# Swapping residues in a nanobody against ribosome-binding factor A

The starting design is a nanobody of 124 residues set against a mostly helical patch on bacterial ribosome-binding factor A. Every effect on binding described here comes from a model that predicts structures, as do the structures themselves, and none was measured in a lab.

Target sequence: MRPRTSGGQRPTRVAELLRQCLAEIFLNRCANPRLQSLTITDVVMSPDLKQARISYLVRGGGDPGQLGEDLRRAQGFIKQEVARAHILRVMPEIIFVADQGLEQTQRLAQLLDQVRGDAEEG

Starting nanobody: EVQLVESGGGLVRAGGSLRLSCAASLRLSGDTFYQAGWFRQDPGKEREFVAAIGLILGSTSYPDSVKGRFTISKDNARNAVYLQMNNLKPEDTAVYYCAVARRFTNSPEDYVYWGQGTQVTVSS

Here is the predicted structure of the unmutated complex.
Amino acid sequence: MRPRTSGGQRPTRVAELLRQCLAEIFLNRCANPRLQSLTITDVVMSPDLKQARISYLVRGGGDPGQLGEDLRRAQGFIKQEVARAHILRVMPEIIFVADQGLEQTQRLAQLLDQVRGDAEEG
Amino acid sequence: EVQLVESGGGLVRAGGSLRLSCAASLRLSGDTFYQAGWFRQDPGKEREFVAAIGLILGSTSYPDSVKGRFTISKDNARNAVYLQMNNLKPEDTAVYYCAVARRFTNSPEDYVYWGQGTQVTVSS
């Protein structure tokens, strides 16, 4: 059986490296506490590696507009730190997208569980 | 699979210095490890976080108990991680373990490979 396909950067491998690199940057390289607490939920690279879509979790009570503005202002710094990691051949366009749908789905599930739990209380 | 081998431990007087080394034997499998760390353990106690270094950017983290005295570093060419320990105190006496993790973390349960440990003893 042949080994895995030929060399070169695959979008999924690059996405994982970028995910971990961004996690290190936000936790330890940023001074802004809102960026320090940002949680990355997904990174998807385009097949040509020219675009990265970064989904992040907005913490409860956080201002999504403010966090989006913080990310926009930090774009240059983030790209500089990513370049220092040498994980990419060409710097992609980095697009940050707030991930809020999961939070709403989980809240509905919690409310339904509370109703069932009260009914089953012995 | 990776094996980690610590060295550099020993007996030293209070105020002295030691440099611990952690060499990874066979190559790390691709880019699957993103953080290396040092932990220490007294007999009968849980392992205590001592230092961590991100393997992508080299960012470091320390608890207050060692901050300013201990420095973690890495040498990618030698596939090695180091802990420089200065101004050692008797309470630094412990077995020191090197470990690697698949994500940035200070929790020992997230570290997947561990060395066998090296004894550091600091006498008064």

Numbering runs sequentially along each chain, with no antibody scheme. Most of the contact comes from the binder's CDR2. Its I56 lies against target Q20 and C21, while L57 sits among target C21, E24, I25, R84 and A85. The backbone of binder L57, G58 and S59 hydrogen-bonds to target E24. S59 also makes side-chain hydrogen bonds to target E24 and N28 and touches R29. From the other loops, Y34 in CDR1 rests on target Q20, and F104 in CDR3 on target L27.

All swaps are in the binder. Each mutant is built from, and compared with, the best design so far, which I call the reference.

## L57R

With L57R, predicted binding is much weaker. The leucine lies between two helical stretches of the target, touching C21, I25 and A85 along with the charged E24 and R84. With arginine there, the model cannot place the nanobody reliably, so there are no new contacts to read. A long, charged side chain probably suits this partly greasy recess poorly, even with a glutamate nearby.

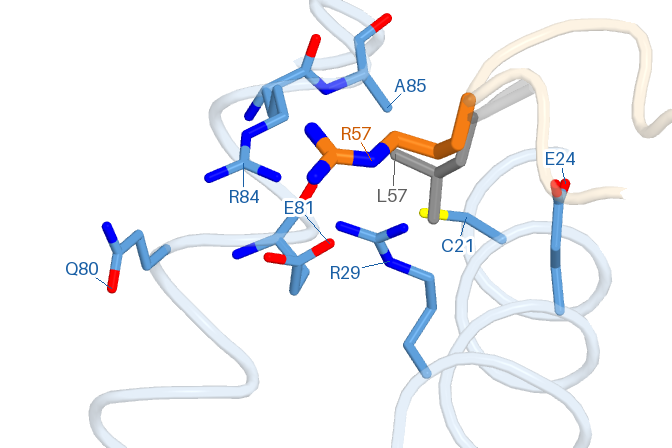
L57R laid onto the reference pose near target C21, E24, R84 and A85, with the old side chain gray, the new one orange and target residues blue. Only one of the repeated predictions is pictured each time, with dashes for its possible hydrogen bonds; the text goes by what most predictions agree on, which may be fewer bonds.

## L57F

L57F is also predicted to bind far more weakly. Phenylalanine keeps the hydrophobic character that leucine offers to target C21, I25 and A85, yet no dependable binding mode emerges. Being greasy is evidently not enough, and my inference is that a flat, rigid ring fits the space badly.

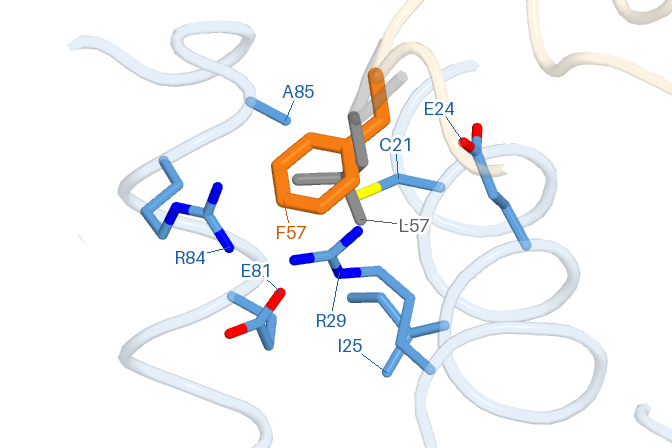
L57F with target C21, E24, I25, R84 and A85.

## G54D and G58P

Computed binding goes down sharply when G54D and G58P are combined. In the reference, binder G54 only grazes target E24, while G58 hydrogen-bonds to it through the backbone. The mutant's position is uncertain, and either swap could be responsible. Proline has no backbone NH to donate and restricts the loop's shape, while aspartate brings a negative charge close to a glutamate.

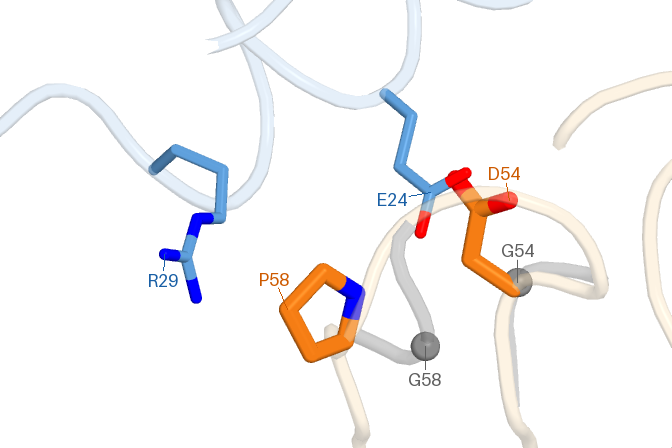
G54D and G58P laid onto the reference pose, with target E24 and R29.

## G54N and R102Y

Pairing G54N with R102Y makes predicted binding much weaker. Both original residues are peripheral, with G54 brushing target E24 and R102 brushing target Q20, yet the model no longer settles on a complex. The contacts do not explain this. One possibility is that CDR2 needs glycine at 54 to hold its shape, but R102Y may matter just as much.

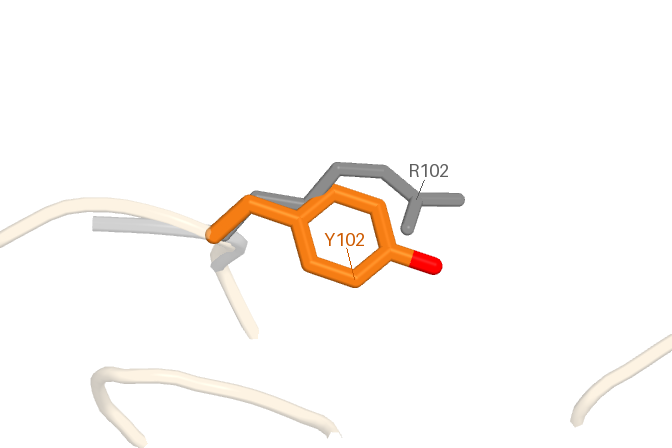
R102Y laid onto the reference pose, with no target residue close enough to be drawn.

## T32R and Y34F

The mutant carrying T32R and Y34F is predicted to bind more tightly, and it becomes the reference. Position 32 makes no lasting contact with the target as either threonine or arginine. At 34, the ring loses its hydroxyl, stays on target Q20 and now also reaches L17, a natural partner for a nonpolar side chain. Over in CDR3, binder F104 gains a backbone hydrogen bond to target Q20.

The added contacts could account for the gain. Since the swaps arrive together, though, neither can be credited, and R32 could be acting indirectly.

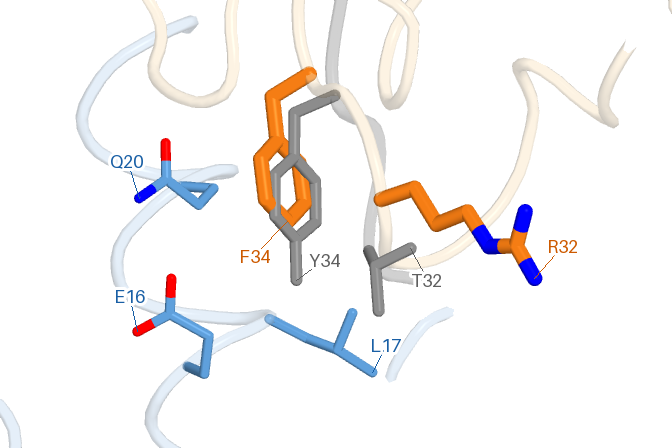
Y34F and T32R, with target E16, L17 and Q20.

## G54Y and S59D

G54Y together with S59D sends computed binding far down. The reference's S59 hydrogen-bonds to target E24 and N28, and the model finds no convincing arrangement for the mutant. Aspartate cannot normally donate a side-chain hydrogen bond as serine does, and would be expected to repel E24. Tyrosine, meanwhile, adds a large ring where glycine has no side chain at all. Either could disrupt the loop.

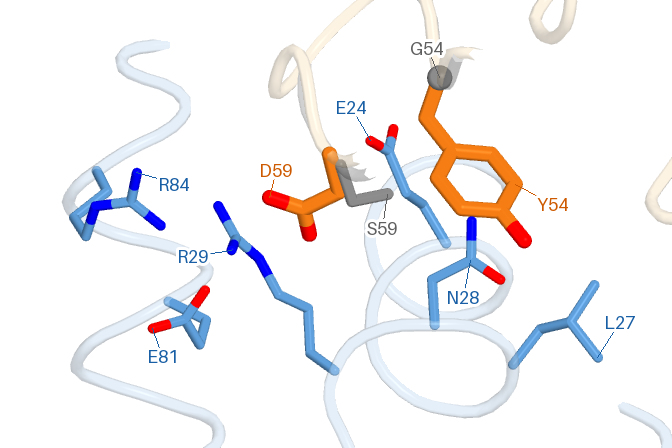
S59D and G54Y laid onto the reference pose, with target E24, N28 and R29 among the residues drawn.

## G58F and R103H

Predicted binding is far weaker for G58F plus R103H. Binder G58 supplies a backbone hydrogen bond to target E24, whereas R103 only skims target Q20. The mutant has no trustworthy placement. Phenylalanine keeps the backbone NH that proline lacks, but it may crowd the loop or resist a turn that glycine makes easily. The histidine's share is unknown.

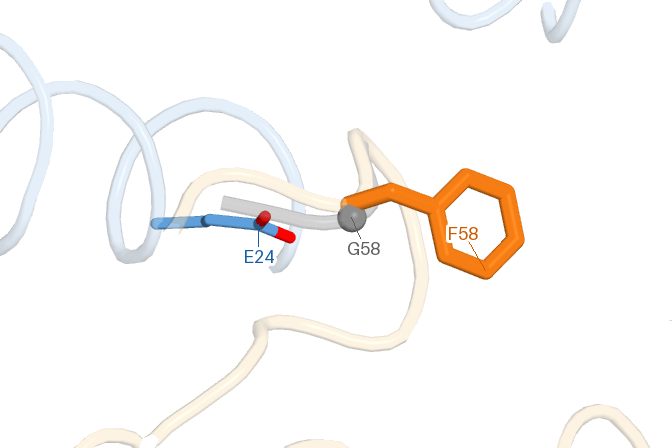
G58F beside target E24.

## F104Y

Computed binding goes up with F104Y, so this mutant takes over as the reference. The phenylalanine lies across target A23, E24 and L27, with its backbone hydrogen-bonded to Q20. Tyrosine keeps all of that, and also touches target N28 and hydrogen-bonds to it. This looks like a ring on a nonpolar surface with a polar partner waiting at the edge, just where a hydroxyl is useful.

CDR2 adjusts as well. Binder S59 trades its hydrogen bond to target N28 for one to R29, and binder L57 comes into contact with R29. As a lone swap, F104Y earns the credit, though part of the benefit may come through this rearrangement.

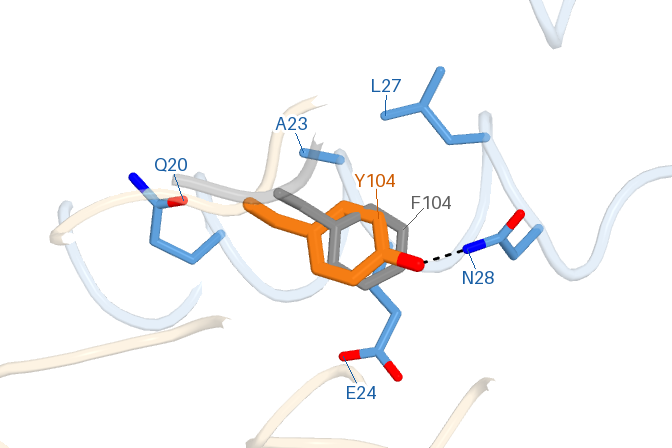
F104Y with target Q20, A23, E24, L27 and N28.

## F34T and N106P

With F34T and N106P, the nanobody is predicted to bind much more weakly. Threonine at 34 still touches target Q20 but no longer reaches L17. Position 106 loses its faint contact with target L27, and binder Y104 comes away from target A23.

The lost L17 contact is a doubtful explanation by itself, since the starting tyrosine lacks it too. Threonine may cover less of the helix than a ring does, or proline may bend CDR3 and shift Y104. This mutant cannot separate the two.

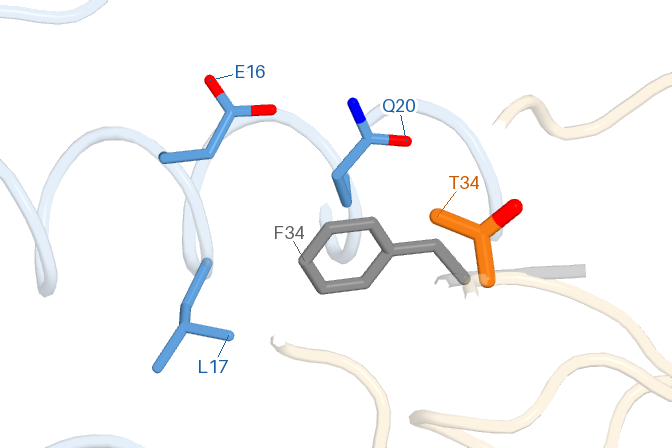
F34T with target E16, L17 and Q20.

## L57Y

L57Y brings a steep drop in computed binding. In the current reference, the leucine touches target C21, E24, I25, R29, R84 and A85, and replacing it with tyrosine leaves the docking unresolved. Alongside L57F, this suggests that an aromatic ring is the wrong shape here, with or without a hydroxyl. The residue type that helps at 104 does not carry over to this recess.

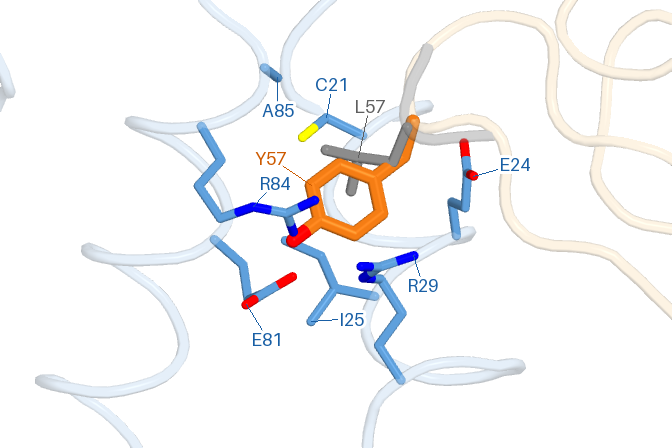
L57Y laid onto the reference pose, with target C21, E24, I25, R29, R84 and A85.

## S59T

Predicted binding is essentially unchanged by S59T, and the reference keeps its serine. Threonine preserves the backbone hydrogen bond to target E24 and the side-chain bonds to E24 and R29. It also rests against R29, and binder I56 picks up contact with target A85. The shared hydroxyl seems to be what counts. The extra methyl group is tolerated, but more contacts do not automatically make a better design.

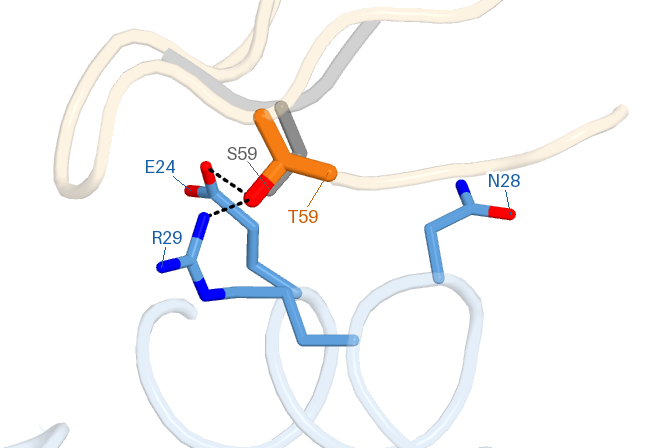
S59T with target E24, N28 and R29.

## L57F and Y104R

Combining L57F with Y104R leaves predicted binding far weaker. The swaps replace both the leucine between the target's helices and the ring over target A23, E24 and L27, and the model cannot seat the mutant with any certainty. L57F alone already causes a large loss in the starting design, so this tells us little about arginine at 104.

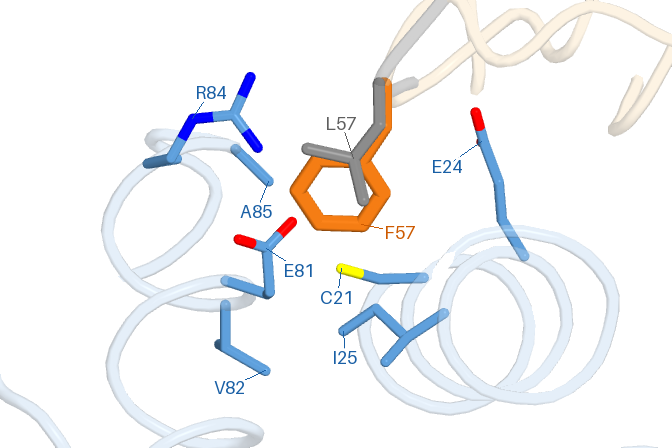
L57F laid onto the reference pose, with target C21, E24, I25, R84 and A85 among its neighbours.

## L55N and Y104K

Computed binding falls a long way with L55N and Y104K. Binder L55 has only marginal contact with target E24, while Y104 covers a broad patch and hydrogen-bonds to target N28. No well-defined complex results. Lysine could in principle pair with E24, but a flexible chain is probably a poor substitute for a ring over A23 and L27. L55N might also unsettle CDR2, so the cause stays open.

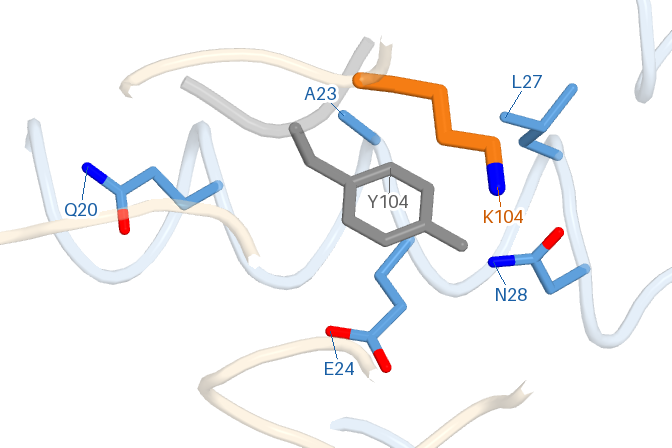
Y104K with target Q20, A23, E24, L27 and N28.

## L57I

The L57I mutant is predicted to bind far more weakly. Here the contacts show what goes missing: isoleucine keeps target C21, E24 and I25, plus the backbone hydrogen bond to E24, but loses R29, R84 and A85.

Isoleucine has the same atoms as leucine but branches nearer the backbone, and apparently cannot span the recess to the second helical stretch. Taken with the arginine and aromatic results, this points to a site that selects closely for leucine's shape.

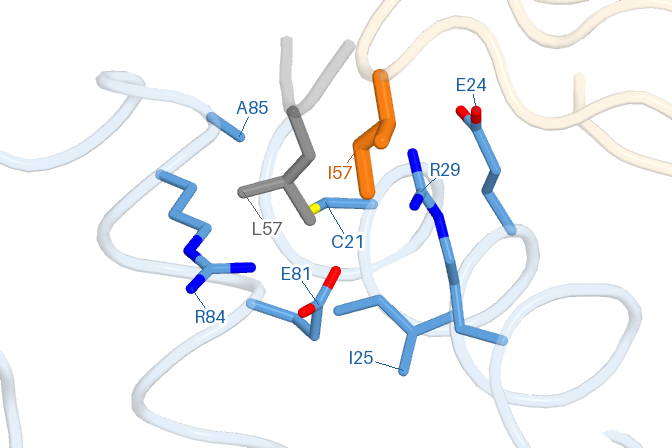
L57I with target C21, E24, I25, R29, R84 and A85.

## F34Y and Q35R

Predicted binding is stronger with F34Y and Q35R, making this mutant the new reference. Position 34 returns to its original tyrosine, keeping target Q20 and giving up L17. Position 35 goes from no stable contact as glutamine to a glancing one with target N28 as arginine.

These contacts offer no clear reason for the gain, and neither swap is isolated. The result does show that a design can improve without the L17 contact, which is a caution against crediting the earlier gain to Y34F.

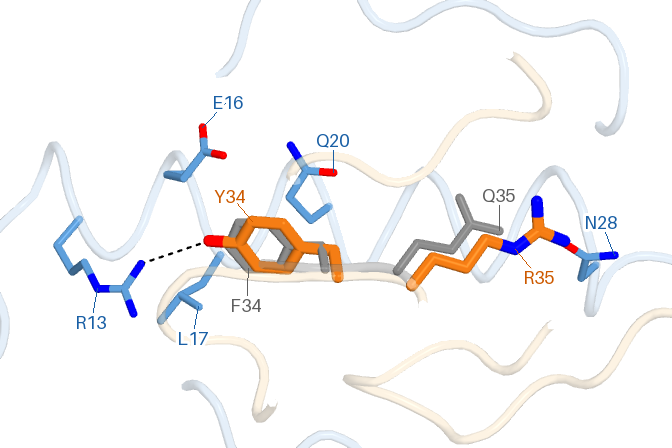
F34Y and Q35R, with target L17, Q20 and N28 among the residues drawn.

## The resulting design and what the target asks for

That last mutant is the best overall. It differs from the start by T32R, Q35R and F104Y, its predicted binding is much stronger, and the model is confident about its interface.

Final nanobody: EVQLVESGGGLVRAGGSLRLSCAASLRLSGDRFYRAGWFRQDPGKEREFVAAIGLILGSTSYPDSVKGRFTISKDNARNAVYLQMNNLKPEDTAVYYCAVARRYTNSPEDYVYWGQGTQVTVSS

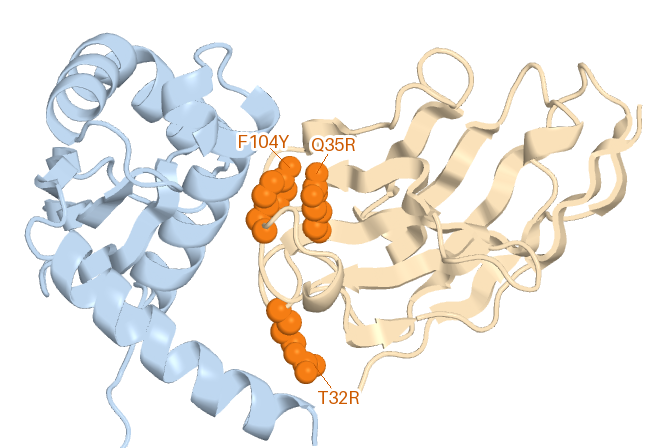
The whole final complex, with the target pale blue, the binder pale orange and the side chains that differ from the start as orange spheres.

The predictions favor a binder whose CDR2 wraps around target E24. Position 57 needs leucine, bridging target C21 and I25 to R84 and A85, with binder I56 alongside on target Q20 and C21. The backbone from 57 to 59 should stay free to hydrogen-bond to E24, and position 59 suits a small hydroxyl side chain, serine or threonine, between target E24 and R29.

Beyond CDR2, they favor tyrosine at 104, with its ring over target A23, E24 and L27 and a hydrogen bond to N28. Every improved design has an aromatic ring at 34 against target Q20, with no clear preference between tyrosine and phenylalanine. Arginines at 32 and 35 come with gains, but their own contributions are unproven.

The clearest things to avoid are arginine, aromatic rings and even isoleucine at 57. On weaker evidence, from paired swaps only, the predictions also argue against replacing G54 or G58, putting aspartate at 59, shrinking the ring at 34, or trading the ring at 104 for a positively charged side chain.